# Antibody side chains at a strand-and-loop surface of UPF0213 protein HMPREF0201_04142

The site on UPF0213 protein HMPREF0201_04142 posed a mixed chemical problem. Its strands presented hydrophobic side chains alongside backbone groups available for hydrogen bonding, while the flanking loops and helices carried acidic residues. An antibody Fv had to cover the nonpolar surface while supplying partners for the polar groups that it shielded from water. Every structure and outcome described here was predicted, and none was measured.

Target sequence: MTSWYLYLIRCTDNRLYTGITTDVSRRFAEHQAGKGAKALRGKGELTLVFHQPIGDRSQALRAEYRIKQLSKTQKERLVDGKVTLEDMLASLQGKTD

Starting Fv: VH: QVQLQESGPGLVKPSETLSLTCTVSGFSVSSYRFHWVRQAPGKGLEWLGVIISEDRTNYNTPFTSRLTISVDTSKNQFSLKLSSVTAADTAVYYCAREYELALVHWGQGTLVTVSS VL: EIVLTQSPDFQSVTPKEKVTITCRASQSVYNVLHWYQQKPDQSPKLLIKHMKTLESGIPSRFSGSGSGTDFTLTINSLEAEDAATYYCQQGIQMPTTFGQGTKLEIK

In silico complex, binder last:
Amino acid sequence: MTSWYLYLIRCTDNRLYTGITTDVSRRFAEHQAGKGAKALRGKGELTLVFHQPIGDRSQALRAEYRIKQLSKTQKERLVDGKVTLEDMLASLQGKTD
Amino acid sequence: QVQLQESGPGLVKPSETLSLTCTVSGFSVSSYRFHWVRQAPGKGLEWLGVIISEDRTNYNTPFTSRLTISVDTSKNQFSLKLSSVTAADTAVYYCAREYELALVHWGQGTLVTVSS
Amino acid sequence: EIVLTQSPDFQSVTPKEKVTITCRASQSVYNVLHWYQQKPDQSPKLLIKHMKTLESGIPSRFSGSGSGTDFTLTINSLEAEDAATYYCQQGIQMPTTFGQGTKLEIK
Repeated sequence: MTSWYLYLIRCTDNRLYTGITTDVSRRFAEHQAGKGAKALRGKGELTLVFHQPIGDRSQALRAEYRIKQLSKTQKERLVDGKVTLEDMLASLQGKTD
Repeated sequence: QVQLQESGPGLVKPSETLSLTCTVSGFSVSSYRFHWVRQAPGKGLEWLGVIISEDRTNYNTPFTSRLTISVDTSKNQFSLKLSSVTAADTAVYYCAREYELALVHWGQGTLVTVSS
Repeated sequence: EIVLTQSPDFQSVTPKEKVTITCRASQSVYNVLHWYQQKPDQSPKLLIKHMKTLESGIPSRFSGSGSGTDFTLTINSLEAEDAATYYCQQGIQMPTTFGQGTKLEIK
């Protein structure tokens, strides 16, 4: 079964970008080459700071939507390991699905 | 601040299970992303695996059939079990915490010798 | 699996000299490459993360550079305390892997 990953990229301006993919290495390469998300263009050197398997495509899409709604501070808690992805997603229960 | 300390038997007999515990202080083990790395005497670092959430582990390919990494949140500990050990499993075992995909905090290491 | 190959395996060095250690990846790891120092009878210590970011408390004589598959750890003006084994590690994919190590000894 193909597993989807959620990942976070840190930009040089210290912002955190949320994405999903089946292949983190390939997708990060696309972003770094300017061939990925528009939001990452012109951001300088990108740093991959988090990745974790999520499950199937539907689970990944729901996780991406929820995590993209988080503040910078909340995303930093995820990167820092102060909260797991699972716990963060559970705390958002009742907003979707 | 964040400290990790390995503990467990220093001597294990061949064919038995090597069992180690890493006690974490200054940080919650319930956040996961804790790794085990080992180093045979005079050799390099060998990554064993990581636990990234309650039901999600990733083990280095040679160890997938013998290795179990687990967490005990009540004791703020995570552990390693390596079954069917041989002399080739003699090594210093380290626990480590991941931050931003790097291993930023390491325990002091504990030597495990596999001998009759 | 991504193989990291370091060069040299061993180097005898003189204090005050500039030392370079290389790490070559079997496929691109981009900037997700980290460097560790391990002194005799000690745990590894993270020196540099993401190719060039120096960890807090690490002397500025250490630096990292590279791109994609070829990476360099540089020690400007080597000091006696830098005698250690150095490892690179990639974090772009699991299983994460280490280079075989480069041992530096003082002449």

Numbering is sequential along each chain and follows no antibody scheme. Antibody residues are marked VH or VL, and all others belong to the target. Each design was made from the current lead, initially the starting Fv, and compared with it.

## The VL contacts and the first VH loop

The first design carried VL H50M, replacing a histidine that rested against target T47. The modelled interface deteriorated, and the mutation was dropped. No reliable binding arrangement emerged, so the methionine's contacts were unknown. A flat ring may suit this stretch of strand better than a flexible chain.

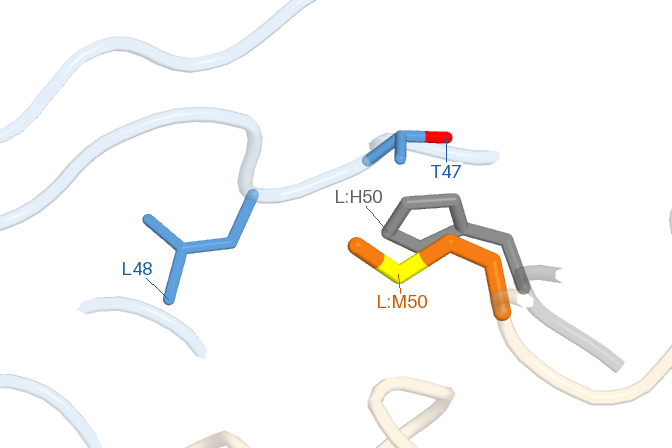
VL H50M near target T47 and L48, with the old side chain in gray, the new one in orange and target residues in blue. Here and below, any dashes link polar atoms that lie close in one sampled model; some don't hold up in repeat predictions, and the text doesn't count them.

VL S28T altered a serine that only grazed target S25. Predicted binding stayed about the same, and the starting Fv remained the current lead. The threonine made no persistent contact, although VL Y30 gained a hydrogen bond to the S25 backbone. The position was probably too peripheral for an added methyl group to matter.

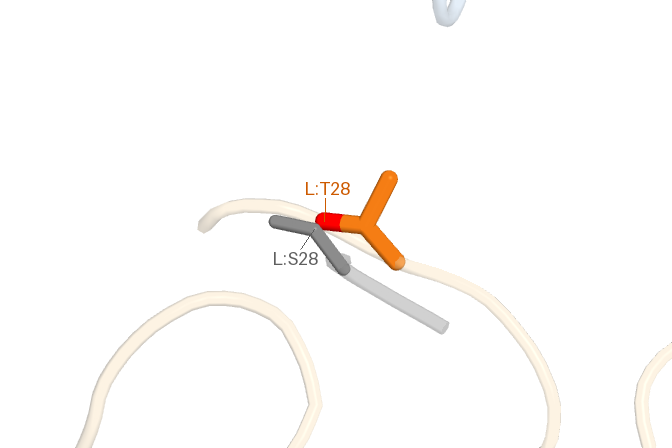
VL S28T, with no target residue close enough to be drawn.

VH S31, which lay against target G81 and K82 and hydrogen-bonded to the G81 backbone, was next mutated to histidine. VH S31H left the modelled interface about as good as before and was not retained. Histidine kept those contacts and added a hydrogen bond to the K82 backbone, and the bond from VL Y30 to S25 appeared again. Such bonds may gain little when they merely replace bonds to water.

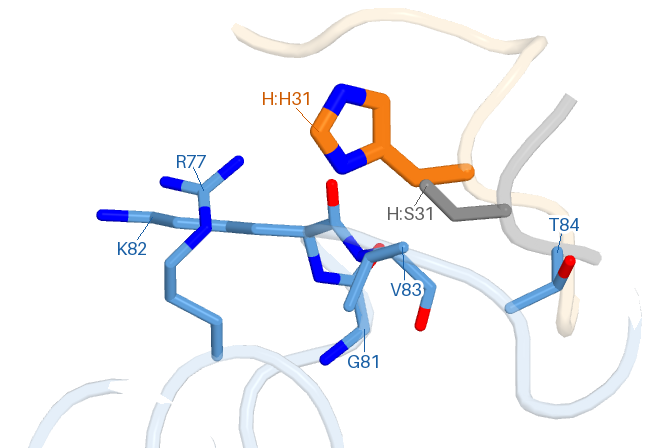
VH S31H beside target R77, G81, K82, V83 and T84.

## The central strand and its acidic flanks

One design combined VH R33H with VH E100S. The arginine had touched target F50 and hydrogen-bonded to the H51 backbone, while the glutamate had formed a salt bridge with R10 and contacted V49 and V79. The result was expected to be a weaker binder and was set aside. Its placement on the target was uncertain. Histidine may have lacked the reach of arginine, but the effects of the two mutations could not be separated.

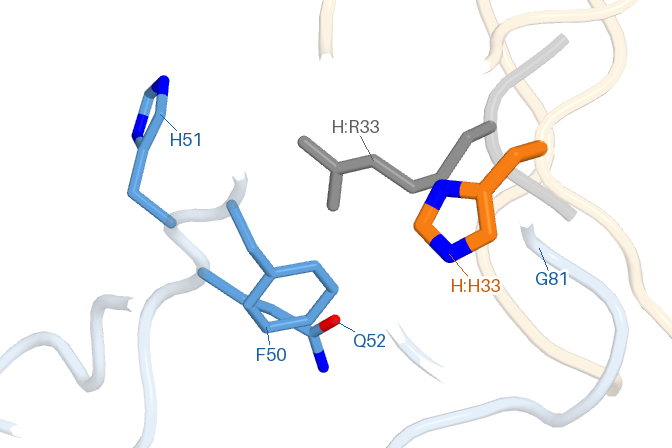
VH R33H near target F50, H51, Q52 and G81.

VH Y99F removed the hydroxyl from a tyrosine lying against target V79 and D80. The prediction was essentially unchanged, so the current lead kept tyrosine. Phenylalanine touched the same residues, suggesting that the hydroxyl contributed little.

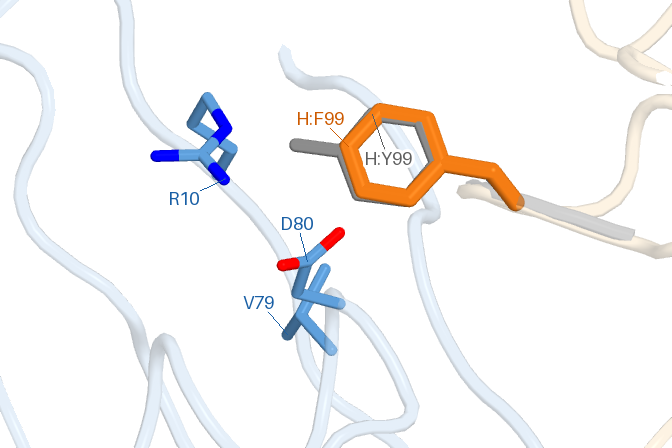
VH Y99F with target R10, V79 and D80.

In VL I92T, a smaller, polar residue replaced an isoleucine that leaned on target S25. The modelled interface neither improved nor deteriorated, and isoleucine stayed. Threonine made only glancing contact with V24, S25 and H51, so close packing here appeared dispensable.

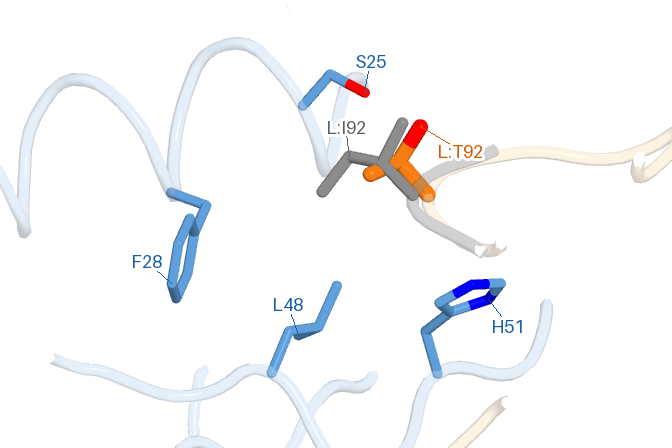
VL I92T near target S25, F28, L48 and H51.

The next design paired VH Y32P with VH E100D, changing the tyrosine that touched target T84 and shortening the glutamate that bridged to R10. The modelled interface deteriorated, and neither mutation was kept. No dependable complex was obtained from which to read contacts. Proline could have distorted the first VH loop, or aspartate could have misplaced its charge; neither was tested alone.

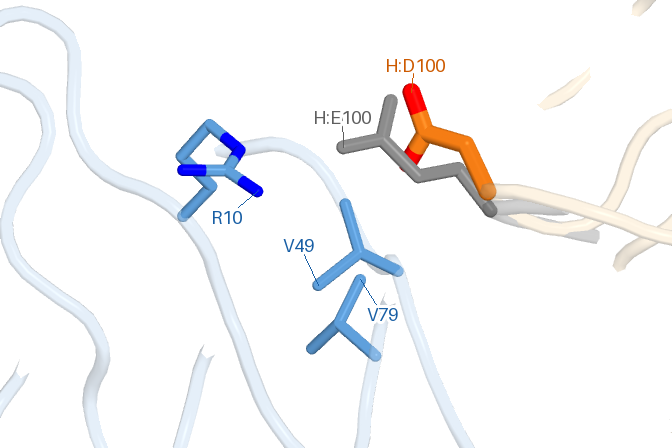
VH E100D laid onto the earlier design's pose, with target R10, V49 and V79.

VH R56K and VL H50Y were also made together. The arginine had contacted target P53 and I54, hydrogen-bonded to the I54 backbone and formed a salt bridge with E86, while the histidine had rested on T47. This design was expected to bind about as well as the current lead and was not adopted. Lysine preserved the salt bridge and bonded to the P53 backbone. Tyrosine stayed against T47 and added a hydrogen bond to the L48 backbone. Set beside the methionine result, this fitted a preference for a ring at VL position 50, although the paired mutations could have offset each other.

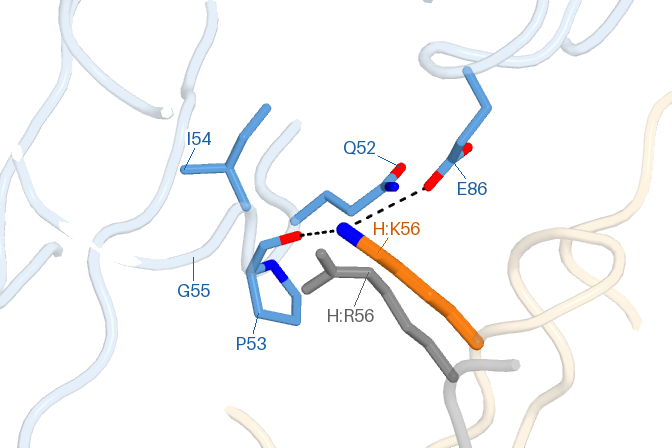
VH R56K beside target Q52, P53, I54, G55 and E86.

VL K52R exchanged the lysine paired with target E45 for another cation. No appreciable change in binding was predicted, and lysine was retained. Arginine formed the same salt bridge, so the charge probably mattered more than the shape of the group carrying it.

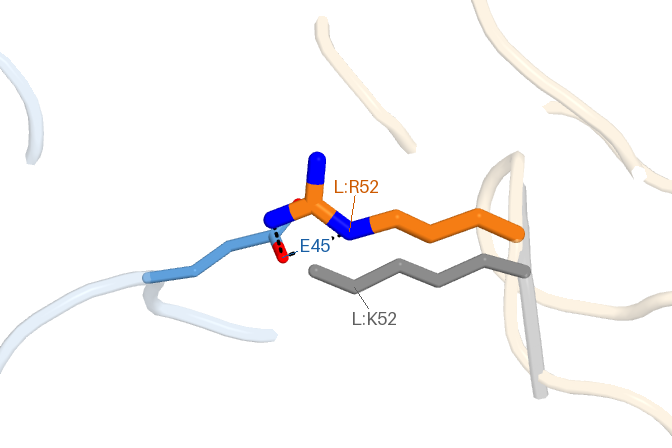
VL K52R with target E45.

## The third loops of VH and VL

VH E100A removed the carboxylate that paired with target R10, from a side chain that also touched V49 and V79. The modelled interface held level, and the starting Fv was still the current lead. Alanine remained against V49, its backbone hydrogen-bonded to that of V79, and VH F27 gained contact with K82. Either the salt bridge was worth little or the new contacts compensated for it. Its loss alone therefore seemed unlikely to explain the two earlier designs that altered this position.

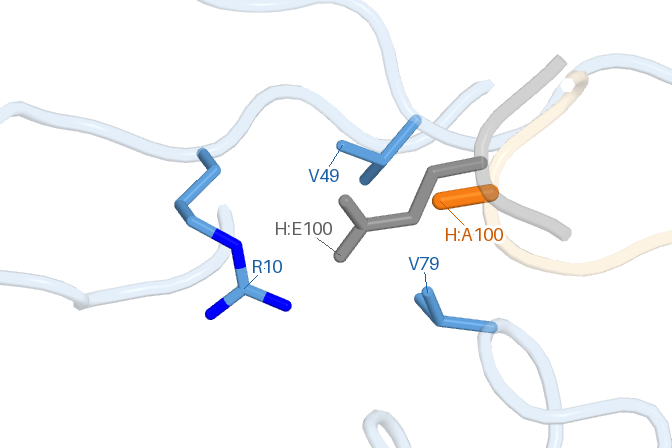
VH E100A near target R10, V49 and V79.

VH Y99R put a positive charge in place of the ring that lay against target V79 and D80. The modelled interface improved, and this design became the current lead. Arginine packed against D80, and attraction to that acidic region, which neither tyrosine nor phenylalanine offered, was a plausible cause, although no salt bridge was seen for it at this stage. Elsewhere, VH F27 gained contact with K82, VH S31 lost its packing against G81, and VH E100 came close to the like-charged E76.

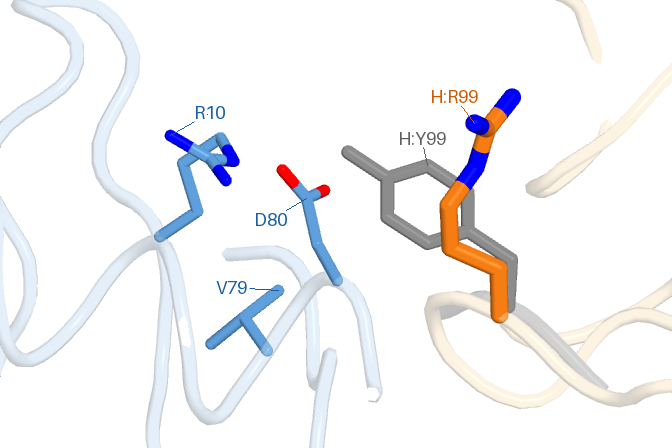
VH Y99R with target R10, V79 and D80.

On that background, VH E100A was combined with VL G91S. The glutamate still bridged to target R10 and touched V49 and V79, but now sat near E76; the glycine hydrogen-bonded to H51 through its own backbone. This design was expected to be a much stronger binder, and both mutations were carried forward. Alanine again contacted V49 and made the backbone bond with V79, while serine preserved the bond to H51. New hydrogen bonds joined VH R97 to the G81 backbone and VL H50 to the L48 backbone. Relief of repulsion from E76 could explain why a previously neutral mutation now accompanied a large gain, but VL G91S was never isolated, so the credit belonged to the pair.

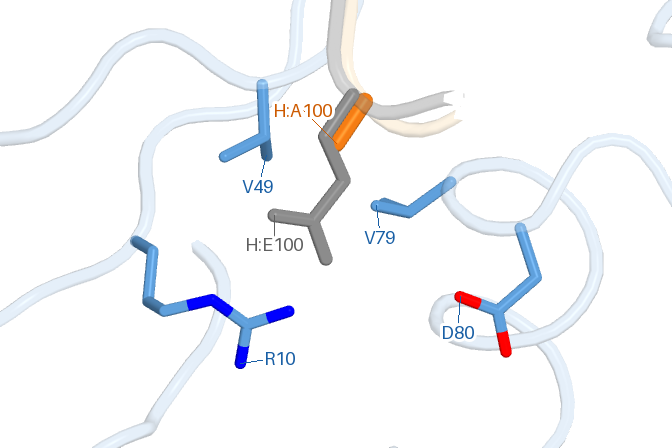
VH E100A with target R10, V49, V79 and D80.

## The first and second VH loops

VH F27V shrank the aromatic side chain that contacted target K82. A weaker binder was predicted, and the current lead kept phenylalanine. Valine made no lasting contact with the target, probably because it was too short, though the ring may also have supported the shape of its own loop.

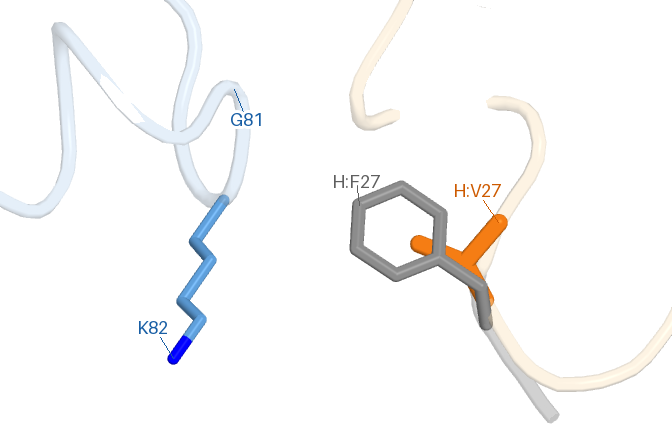
VH F27V near target G81 and K82.

VH I52F introduced a ring where isoleucine had touched target Q52. With it the modelled interface improved, and the mutation entered the current lead. Phenylalanine extended across Q52 and P53, consistent with the favorable packing of aromatic faces against proline. The gain came despite lost contacts between VL Y30 and S25 and between VH F27 and K82, which suggested that the latter was not essential in itself.

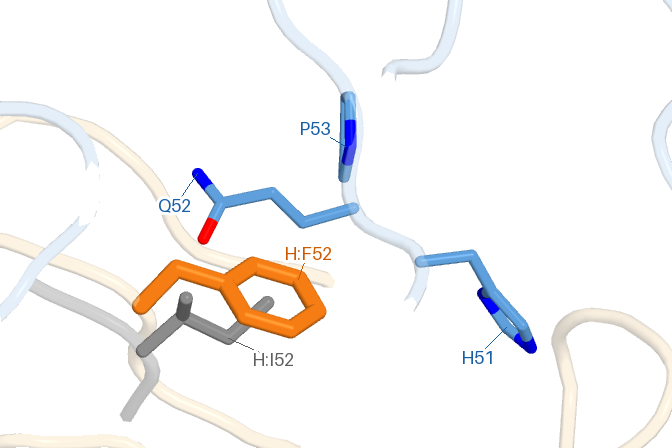
VH I52F beside target H51, Q52 and P53.

VH F52Y then added a hydroxyl to the ring lying on target Q52 and P53. The design was expected to be a stronger binder and became the current lead. Tyrosine touched the same residues, while a backbone hydrogen bond from VL I92 to H51 disappeared. These contacts did not explain the improvement.

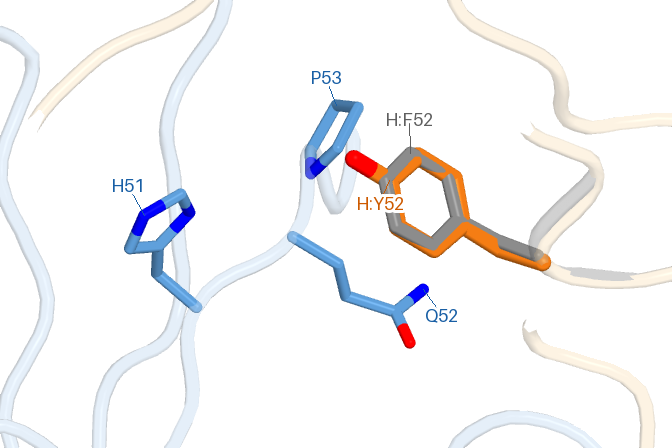
VH F52Y beside target H51, Q52 and P53.

## The whole interface

The best design carried VH I52Y, VH Y99R, VH E100A and VL G91S. Its interface was modelled with confidence, and it was expected to be a far stronger binder than the starting Fv.

Final Fv: VH: QVQLQESGPGLVKPSETLSLTCTVSGFSVSSYRFHWVRQAPGKGLEWLGVIYSEDRTNYNTPFTSRLTISVDTSKNQFSLKLSSVTAADTAVYYCARERALALVHWGQGTLVTVSS VL: EIVLTQSPDFQSVTPKEKVTITCRASQSVYNVLHWYQQKPDQSPKLLIKHMKTLESGIPSRFSGSGSGTDFTLTINSLEAEDAATYYCQQSIQMPTTFGQGTKLEIK

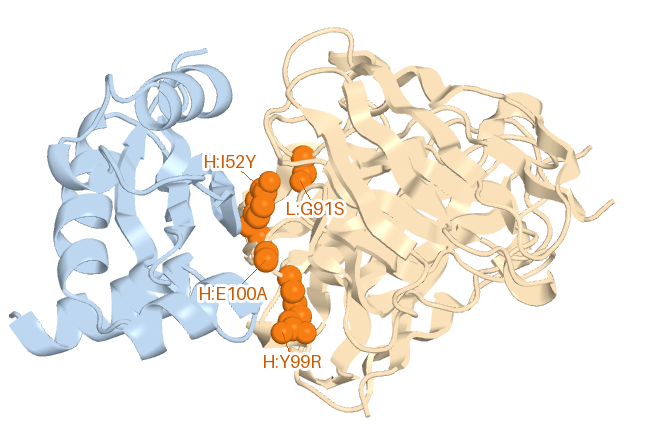
The final complex, with the target in pale blue, the Fv in pale orange and side chains that differ from the start as orange spheres.

The predictions favored a binder that covered the central strand with nonpolar surface and hydrogen-bonded to its backbone. VH L101, which was never varied, spanned target L48 to H51, while VH R33 engaged F50, H51 and Q52. Rings were favored at either end: tyrosine over phenylalanine over isoleucine at VH position 52, against Q52 and P53, and histidine or possibly tyrosine at VL position 50, against T47.

Around that core, the favored design met acids with cations. Salt bridges in the final model linked VL K52 to E45, VH R56 to E86 and VH R99 to D80. Beside VH R99, the predictions favored a small, neutral VH A100 in combination with VL S91.

Conservative changes at the rim offered little. The predictions argued against methionine at VL position 50, valine at VH position 27, and the pairings of VH R33H with VH E100S and of VH Y32P with VH E100D.